Designing a minibinder for protein-L-isoaspartate O-methyltransferase

A methionine just past the end of a strand marks this site on the target, a protein-L-isoaspartate O-methyltransferase from the Bacteroidota/Chlorobiota group. A 66-residue minibinder lays its first strand alongside that target strand and rests a helix on the neighboring surface. All the complexes described here are models, and every binding outcome is predicted from them rather than measured.

Target sequence: MTEDWKFERRRNRLVDDLREKGISDERVLAAVGRVPRHRFVEQAFLGRAYNDEALPIGLKQTISQPYTVAYQTQTLAPKRDERILEIGTGSGYQAAVLCEMGAKVYTVERMRGLFDKTAPLLRQLRYKASTRFGDGMQGWEAHAPYDGIIVTAGGIEIPDTLLQQLKMPEGTTPGGRMIIPVGPRHEQIMTYVMRLGENQFDSVEMEACRFVPLLSRTQS

Starting binder: MARRPRMKLRYTSSEPNPDERERELAARFLLDLIRRFFPGQPFTIEAEESTTPDGRVVIEVDVEAR

Structure prediction before any mutation:
């Protein structure tokens, strides 16, 4: 009879909304359906926790829109036991989604106020993410290399330090991959990077799809 | 305004004049990426290749569900 039941219904509705918007990886959708997003938002925003929108979390930061998290996670396609580095822990929501998918999560937060709030929260919720307060532009070399890197706040260029912390390819097995927004503040393009060799980092710029097509071909 | 699912990608090679191995690996990555967004669904791909001034390969890919 609890608030958990009400939140669960709203969370399931969010999952349906994301599917309608074009998120097609059922593992990602299942993870979103298990993460208690309302535990990552401020009390004043509990009623909006499962709306598909970014929300304030203090320190002029936000918890990312669920669609953005799902899109980036689907693009990264983490598998169970893969080592995933997140740059910009923020609210911890993205890290929790990665944990629900069975990834070994390493996450770095540069803001002390967020780190002191989020690291205990992830532990309290029993998410086994490794957390670090530090400069995310340096990655986390002690636990490198990574199968995947996800960066929540990019810049004009892709940091070479992060590229070098991706796993090298072995034989026919591709190396690590990264998803990162690249470009000036209002013109960033989500970029997928693949490590193909020691100094070979091919990239794919993914056009932001403003339409999540939903085609109904039969009814009027 | 009923639209089929659609995705546009712009691939760029890391080196000028990529060899056959790099091209093959890149093609596998591109196809795997596309399939994540069109699982179990047939799609068409239109691709146009060009070259940067320094010789890197650019492939612009337009994917649409059938």
């Amino acid at each position: 009879m609890t608030e958990d039941w009400k939140f669960e219904r709203r969370r399931n509705r969010l999952v349906d909304d994301l599917r309608e918007k074009g998120i097609s990886d059922e593992r990602v959708l299942a993870a979103v359906g298990r993460v208690p997003r309302h535990r990552f938002v401020e009390q004043a925003f509990l009623g909006r926790a499962y709306n598909d929108e970014a929300l304030p979390i203090g320190l002029k930061q936000t918890i990312s829109q669920p669609y953005t998290v799902a899109y980036q996670t689907q693009t990264l396609a983490p598998k169970r036991d893969e080592r995933i580095l997140e740059i910009g822990t923020g609210s911890g929501y993205q890290a929790a989604v990665l944990c629900e998918m069975g990834a070994k999560v390493y996450t770095v937060e540069r803001m002390r106020g967020l780190f002191d709030k989020t690291a205990p929260l992830l532990r309290q919720l029993r998410y086994k993410a490794s957390t670090r307060f530090g400069d995310g532009m340096q990655g986390w070399e002690a636990h490198a290399p990574y199968d995947g890197i996800i960066v929540t706040a990019g810049g004009i260029e892709i940091p070479d330090t992060l590229l070098q912390q991706l796993k090298m390819p072995e034989g026919t097995t591709p190396g690590g991959r990264m998803i990162i927004p690249v470009g000036p503040r209002h013109e960033q393009i989500m970029t997928y990077v693949m490590r193909l060799g020691e100094n070979q980092f091919d990239s794919v710029e993914m056009e932001a799809c403003r339409f999540v097509p939903l085609l109904s071909r039969t009814q009027s | 305004m009923a639209r089929r699912p659609r995705m546009k990608l712009r691939y760029t090679s890391s080196e000028p004049n990529p060899d056959e191995r790099e091209r093959e690996l890149a093609a596998r990555f591109l196809l795997d990426l596309i399939r994540r967004f069109f699982p179990g669904q047939p799609f068409t791909i239109e691709a146009e290749e060009s070259t940067t001034p320094d010789g890197r390969v650019v492939i612009e890919v337009d994917v649409e569900a059938r």

The methionine is target M206, contacted at the start by binder L9, L33 and F37. Binder K8, R10 and T12 form backbone hydrogen bonds with target E207, E205 and S203, and binder F29 lies against target P174, M194 and L196. Each variant is made from the best design so far, called the template, and compared with it.

What do R4K and L25K do to the starting binder? Predicted affinity decreases. Binder position 4, in the opening loop, has no stable contact as either arginine or lysine. L25, in the helix, grazes target L196, whereas K25 makes no lasting contact, and binder S14 loses its hydrogen bond to the target F201 backbone. A charged side chain may be a poor match for the nonpolar L196, though the pair cannot be separated.

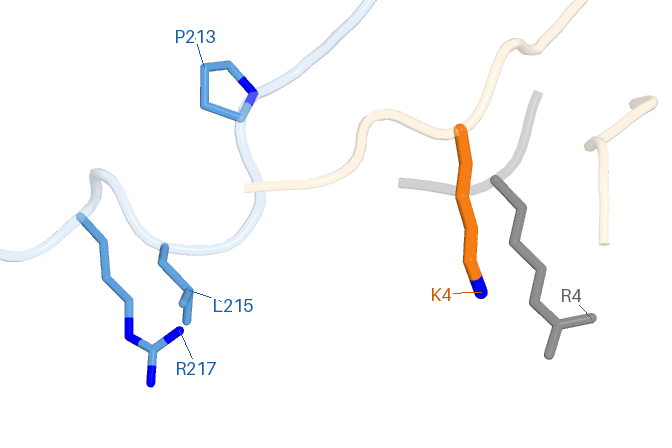
R4K near target P213, L215 and R217, with the old side chain gray, the new one orange and target residues blue. Dashes in these pictures mark polar contacts in a single prediction; a bond that most other predictions lack is treated as absent in the text.

How does R3S fare together with L33I? This variant is predicted to bind much worse. Serine gives up the contact that binder R3 makes with target F211. In the helix, I33 meets target Y192 and V204 instead of M206, and binder F29 shifts toward the same residues, leaving L196. Isoleucine branches closer to the backbone than leucine, which may reseat the helix, but either substitution could be responsible.

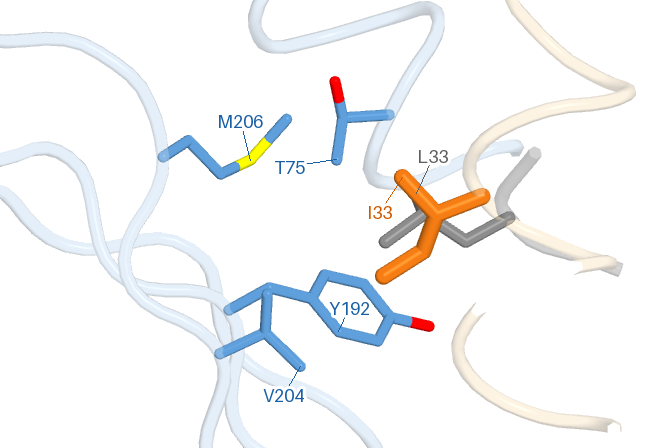
L33I among target T75, Y192, V204 and M206.

What happens with K8R and L30Q? Predicted affinity falls sharply. Binder R8 keeps the backbone hydrogen bond to target E207, but loses the packing against it and brings its positive charge near target R210. On the helix, L30 rests against target V204, while the polar Q30 only skims it. Charge repulsion and poorer cover for a hydrophobic residue are both plausible costs. The starting design remains the template.

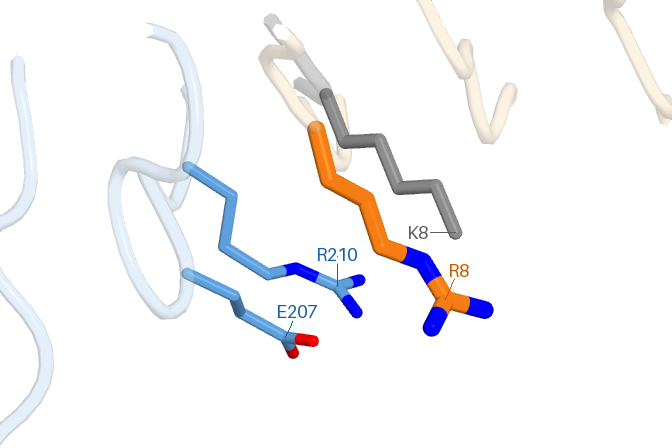
K8R beside target E207 and R210.

Do R3K and S14N change the prediction? Yes, the pair is predicted to bind worse. Lysine preserves the contact of binder position 3 with target F211, so the clearer difference lies in the loop after the first strand. There S14 hydrogen-bonds to target F201 and D202, whereas N14 just brushes them. Asparagine can form such bonds too, which suggests that the larger side chain fits this spot poorly.

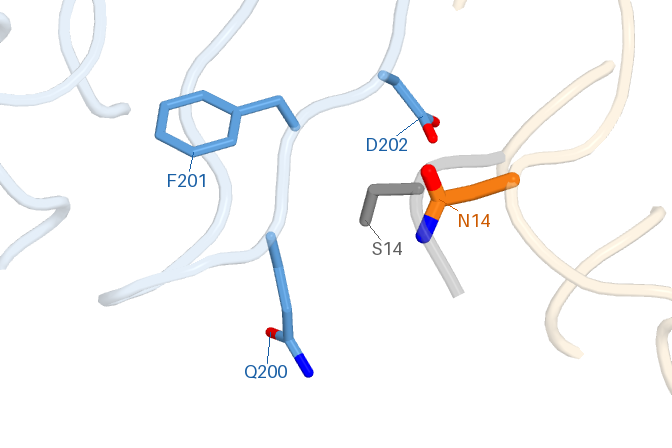
S14N next to target Q200, F201 and D202.

What comes of combining R3S, L9I, R21N and L25Y? The combination is predicted to be very damaging. Binder position 3 again lets go of target F211, and I9, on the strand, keeps target V204 but no longer reaches M206. Position 21 has no stable contact before or after. Y25 gains contact with target M194 and L196, while binder F29 moves off L196. The added aromatic packing apparently does not offset the losses.

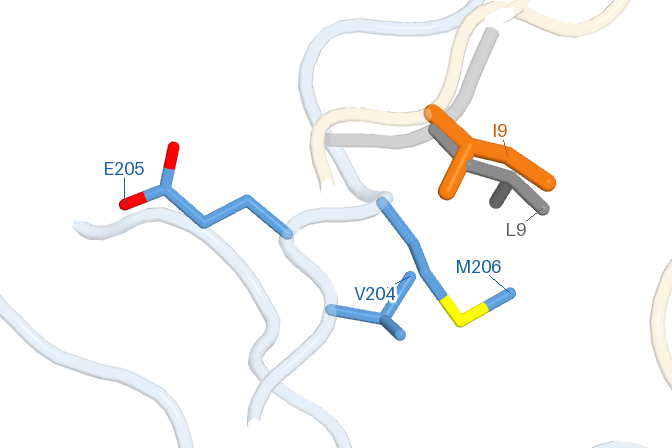
L9I facing target V204, E205 and M206.

And R4P, M7L, E22T and E48R together? They are predicted to be tolerated, with affinity about unchanged. Binder P4 and L7 touch the target only lightly, and position 48, on the second strand, stays out of contact. T22 turns a glancing contact into a hydrogen bond with target Q200, while binder R36 loses a backbone bond to target Q74. These small changes may cancel, and none is carried forward.

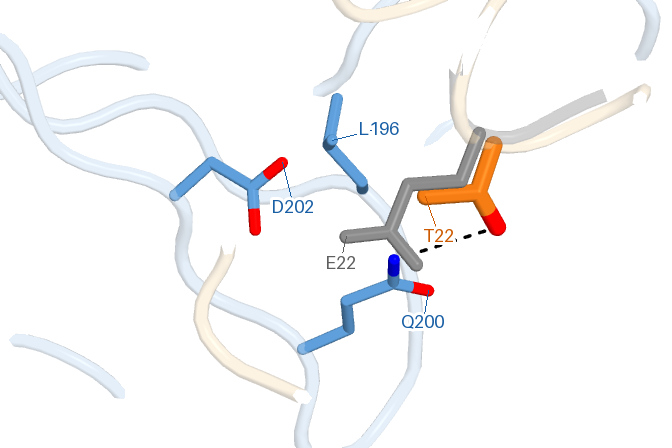
E22T near target L196, Q200 and D202.

How does the binder respond to K8R, F29Q, L33F and R36E? It is predicted to bind far worse. No reliable placement emerges for this variant, so its new contacts cannot be described. In the template, all the altered residues engage the target: K8 at E207, F29 at P174, M194 and L196, L33 at M206, and R36 at positions including T75 and Y192. Changing polarity, bulk and charge along one helix face may be too disruptive, but no single cause stands out.

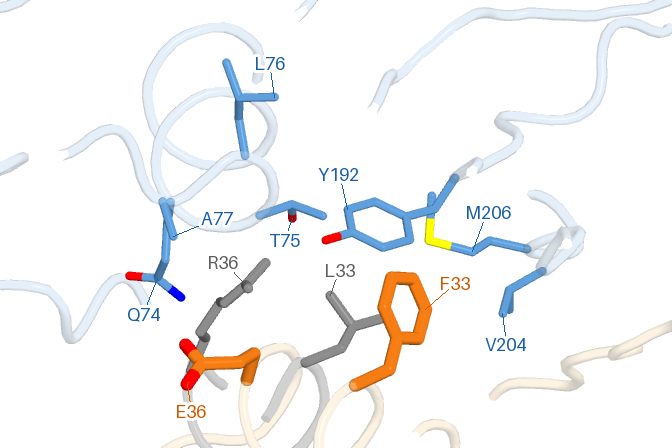
R36E and L33F with target Q74, T75, L76, A77, Y192, V204 and M206.

What is the effect of S14I with E22H? Predicted affinity decreases. Binder I14 still lies against target Q200 and F201 and keeps its backbone bond to D202, but the other hydrogen bonds of the serine are gone. H22 gains contact with target L196 and a hydrogen bond to D202. As with asparagine, extra bulk at position 14 is a possible explanation, although the histidine could also contribute.

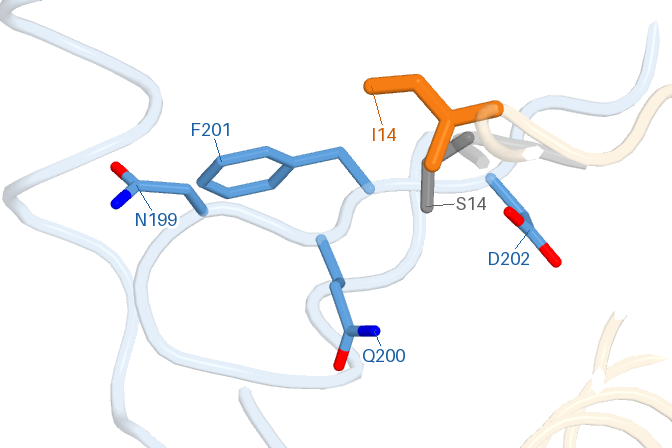
S14I beside target N199, Q200, F201 and D202.

Where do R3F and L33I lead? Predicted affinity drops steeply. Binder F3 retains target F211 and adds V212, while I33 again trades target M206 for Y192 and V204. The backbone bond between binder T12 and target S203 also disappears. Since the F211 contact survives this time, suspicion falls more heavily on L33I, though it is never tested alone.

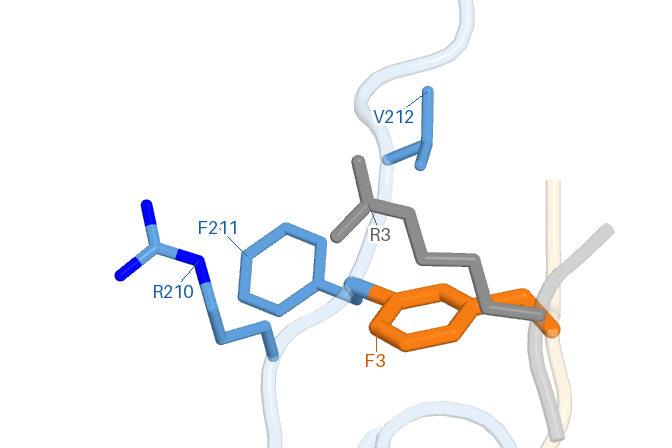
R3F near target R210, F211 and V212, with the old binder laid onto the new pose.

What about E15Q, F29Y, F37M and P39A? This set is predicted to bind better, and it becomes the template. Binder Y29 keeps the nonpolar contacts of phenylalanine and adds hydrogen bonds to the backbone of target G175, G176 and R195. Its hydroxyl offers a polar tip where the ring already fits, a likely source of the gain, though the credit belongs to the whole set.

M37 preserves the contacts of F37 with target Y71, Q74, T75 and M206, and adds a backbone bond to target S24. Binder Q15 settles against target Q200, while A39 touches S24 more lightly than proline does. Nearby, binder R21, E24 and L25 gain contacts with target L196, T172 and P169, respectively.

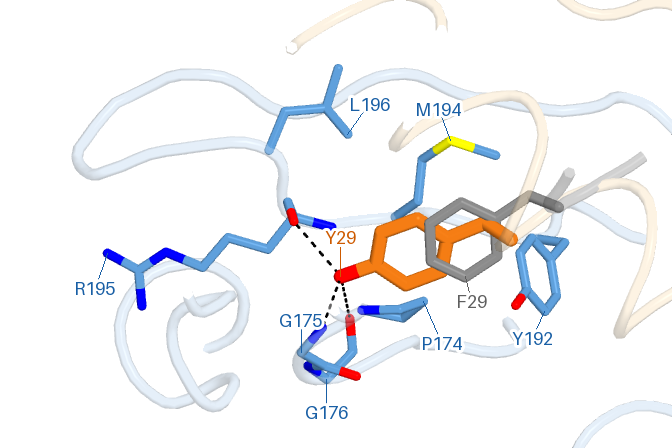
F29Y among target P174, G175, G176, Y192, M194, R195 and L196.

How do M7F, T12S, R28A and Y29F compare with this template? They are predicted to be damaging. Returning binder position 29 to phenylalanine removes its hydrogen bonds to the target backbone, and A28 loses the arginine's hold on target T172 and P174. On the strand, S12 keeps the backbone pairing with target S203, and F7 only grazes target A208. The helix's looser grip on the target loop probably explains the decline.

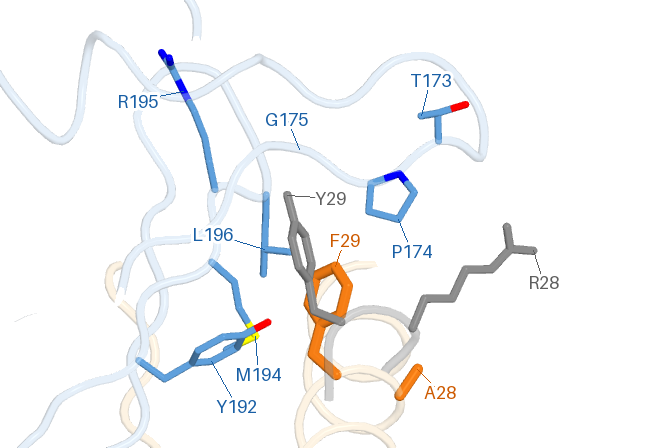
Y29F and R28A with target T173, P174, G175, Y192, M194, R195 and L196.

What follows from R3Y and Y29K? Predicted affinity decreases greatly. Binder K29 still reaches target M194 and L196, but loses P174 and the tyrosine's hydrogen bonds. The binder shifts position, with Y3 meeting target F211 and the opening loop pairing with the backbone of target V212 and L214. Those gains do not seem to compensate for putting a flexible, charged chain where a ring sat.

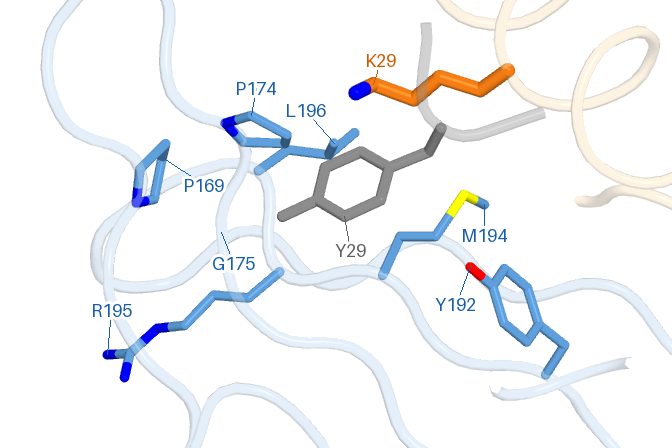
Y29K among target P169, P174, G175, Y192, M194, R195 and L196.

What do S14G and R36A bring? The pair is predicted to be advantageous, and both substitutions join the template. In the previous template, binder R36 touches target A77 but sits near the positive target residues R27 and K79, so alanine plausibly relieves repulsion. Binder G14 loses the serine's side-chain bond to target D202 and keeps the backbone one, suggesting that small size matters more here than the hydroxyl. Binder R21 also gains a bond to target Q200, and L33 adds contact with target V204. Neither substitution is tested separately.

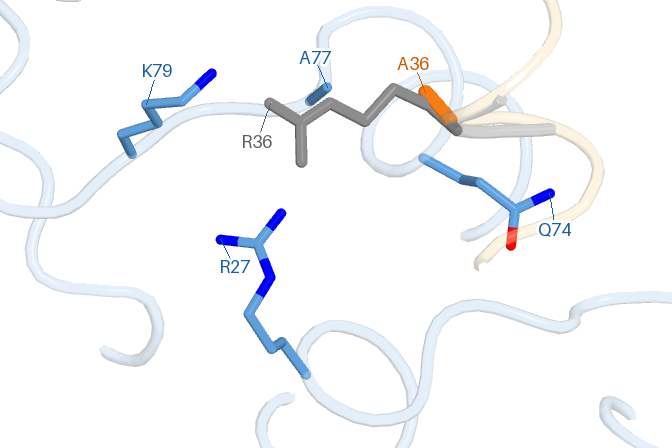
R36A near target R27, Q74, A77 and K79.

How does the design do with R6K, L25F, Y29H and A39S? It is predicted to bind much worse. Binder H29 bonds to target G175 and Y192, but loses G176, R195 and L196, perhaps because histidine is shorter and more polar than tyrosine. F25 no longer touches target T172 and T173, and K6 sits near the like-charged target R210. S39 exchanges packing against target S24 and D25 for a backbone bond to S24. The cost could be spread among several of these changes.

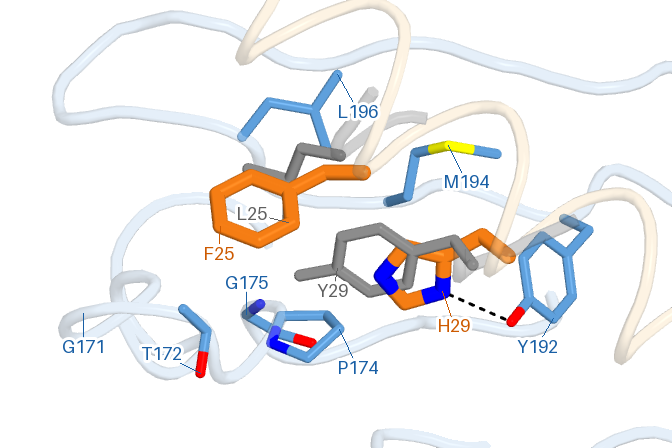
Y29H and L25F with target G171, T172, P174, G175, Y192, M194 and L196.

What results from Y11T, L30W, F38T and A39P? Predicted affinity shows a large decrease. On the binder strand, Y11 covers target M194 and V204 and hydrogen-bonds to D202, whereas the short T11 makes only faint contact. W30 presses more fully against M194 and V204, but binder L9 and L33 both lose V204, hinting that the large ring displaces its neighbors. Positions 38 and 39 keep much the same contacts.

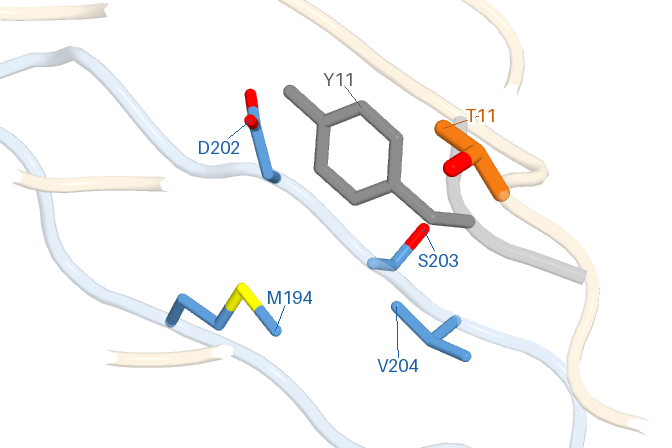
Y11T facing target M194, D202, S203 and V204.

The best design overall carries S14G, E15Q, F29Y, R36A, F37M and P39A. It is predicted to bind far better than the starting binder, and its modeled interface is confident.

Final binder: MARRPRMKLRYTSGQPNPDERERELAARYLLDLIRAMFAGQPFTIEAEESTTPDGRVVIEVDVEAR

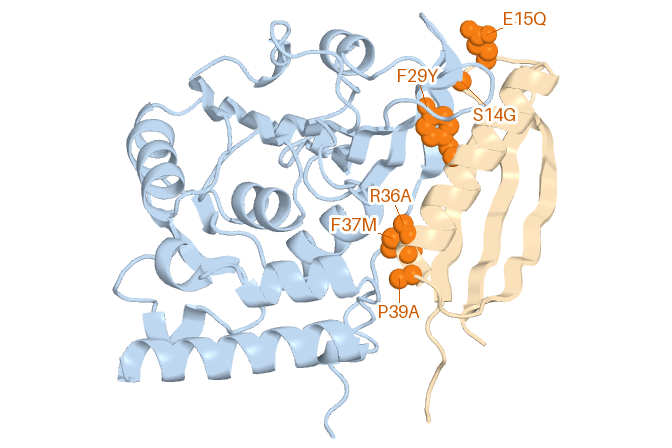
The whole final complex, with the target pale blue, the binder pale orange and side chains that differ from the start shown as orange spheres.

What, then, does this target want from a binder? The predictions favor backbone pairing of binder positions 10 and 12 with target E205 and S203, with leucines at 9 and 33 covering target V204 and M206 and a hydrophobic residue such as methionine at 37. They favor tyrosine at 11, reaching target D202, and at 29, where a ring and hydroxyl meet both nonpolar side chains and backbone. Binder L25 and R28 hold the target loop around T172 and P174, while positions 14 and 36 appear to suit small residues.

The predictions disfavor variants with isoleucine at binder position 9 or 33, larger side chains at 14, glutamine or tryptophan at 30, or a replacement for either tyrosine. Positive charge close to target R27, K79 or R210 also looks best avoided. Because every variant combines substitutions, each of these preferences is an inference.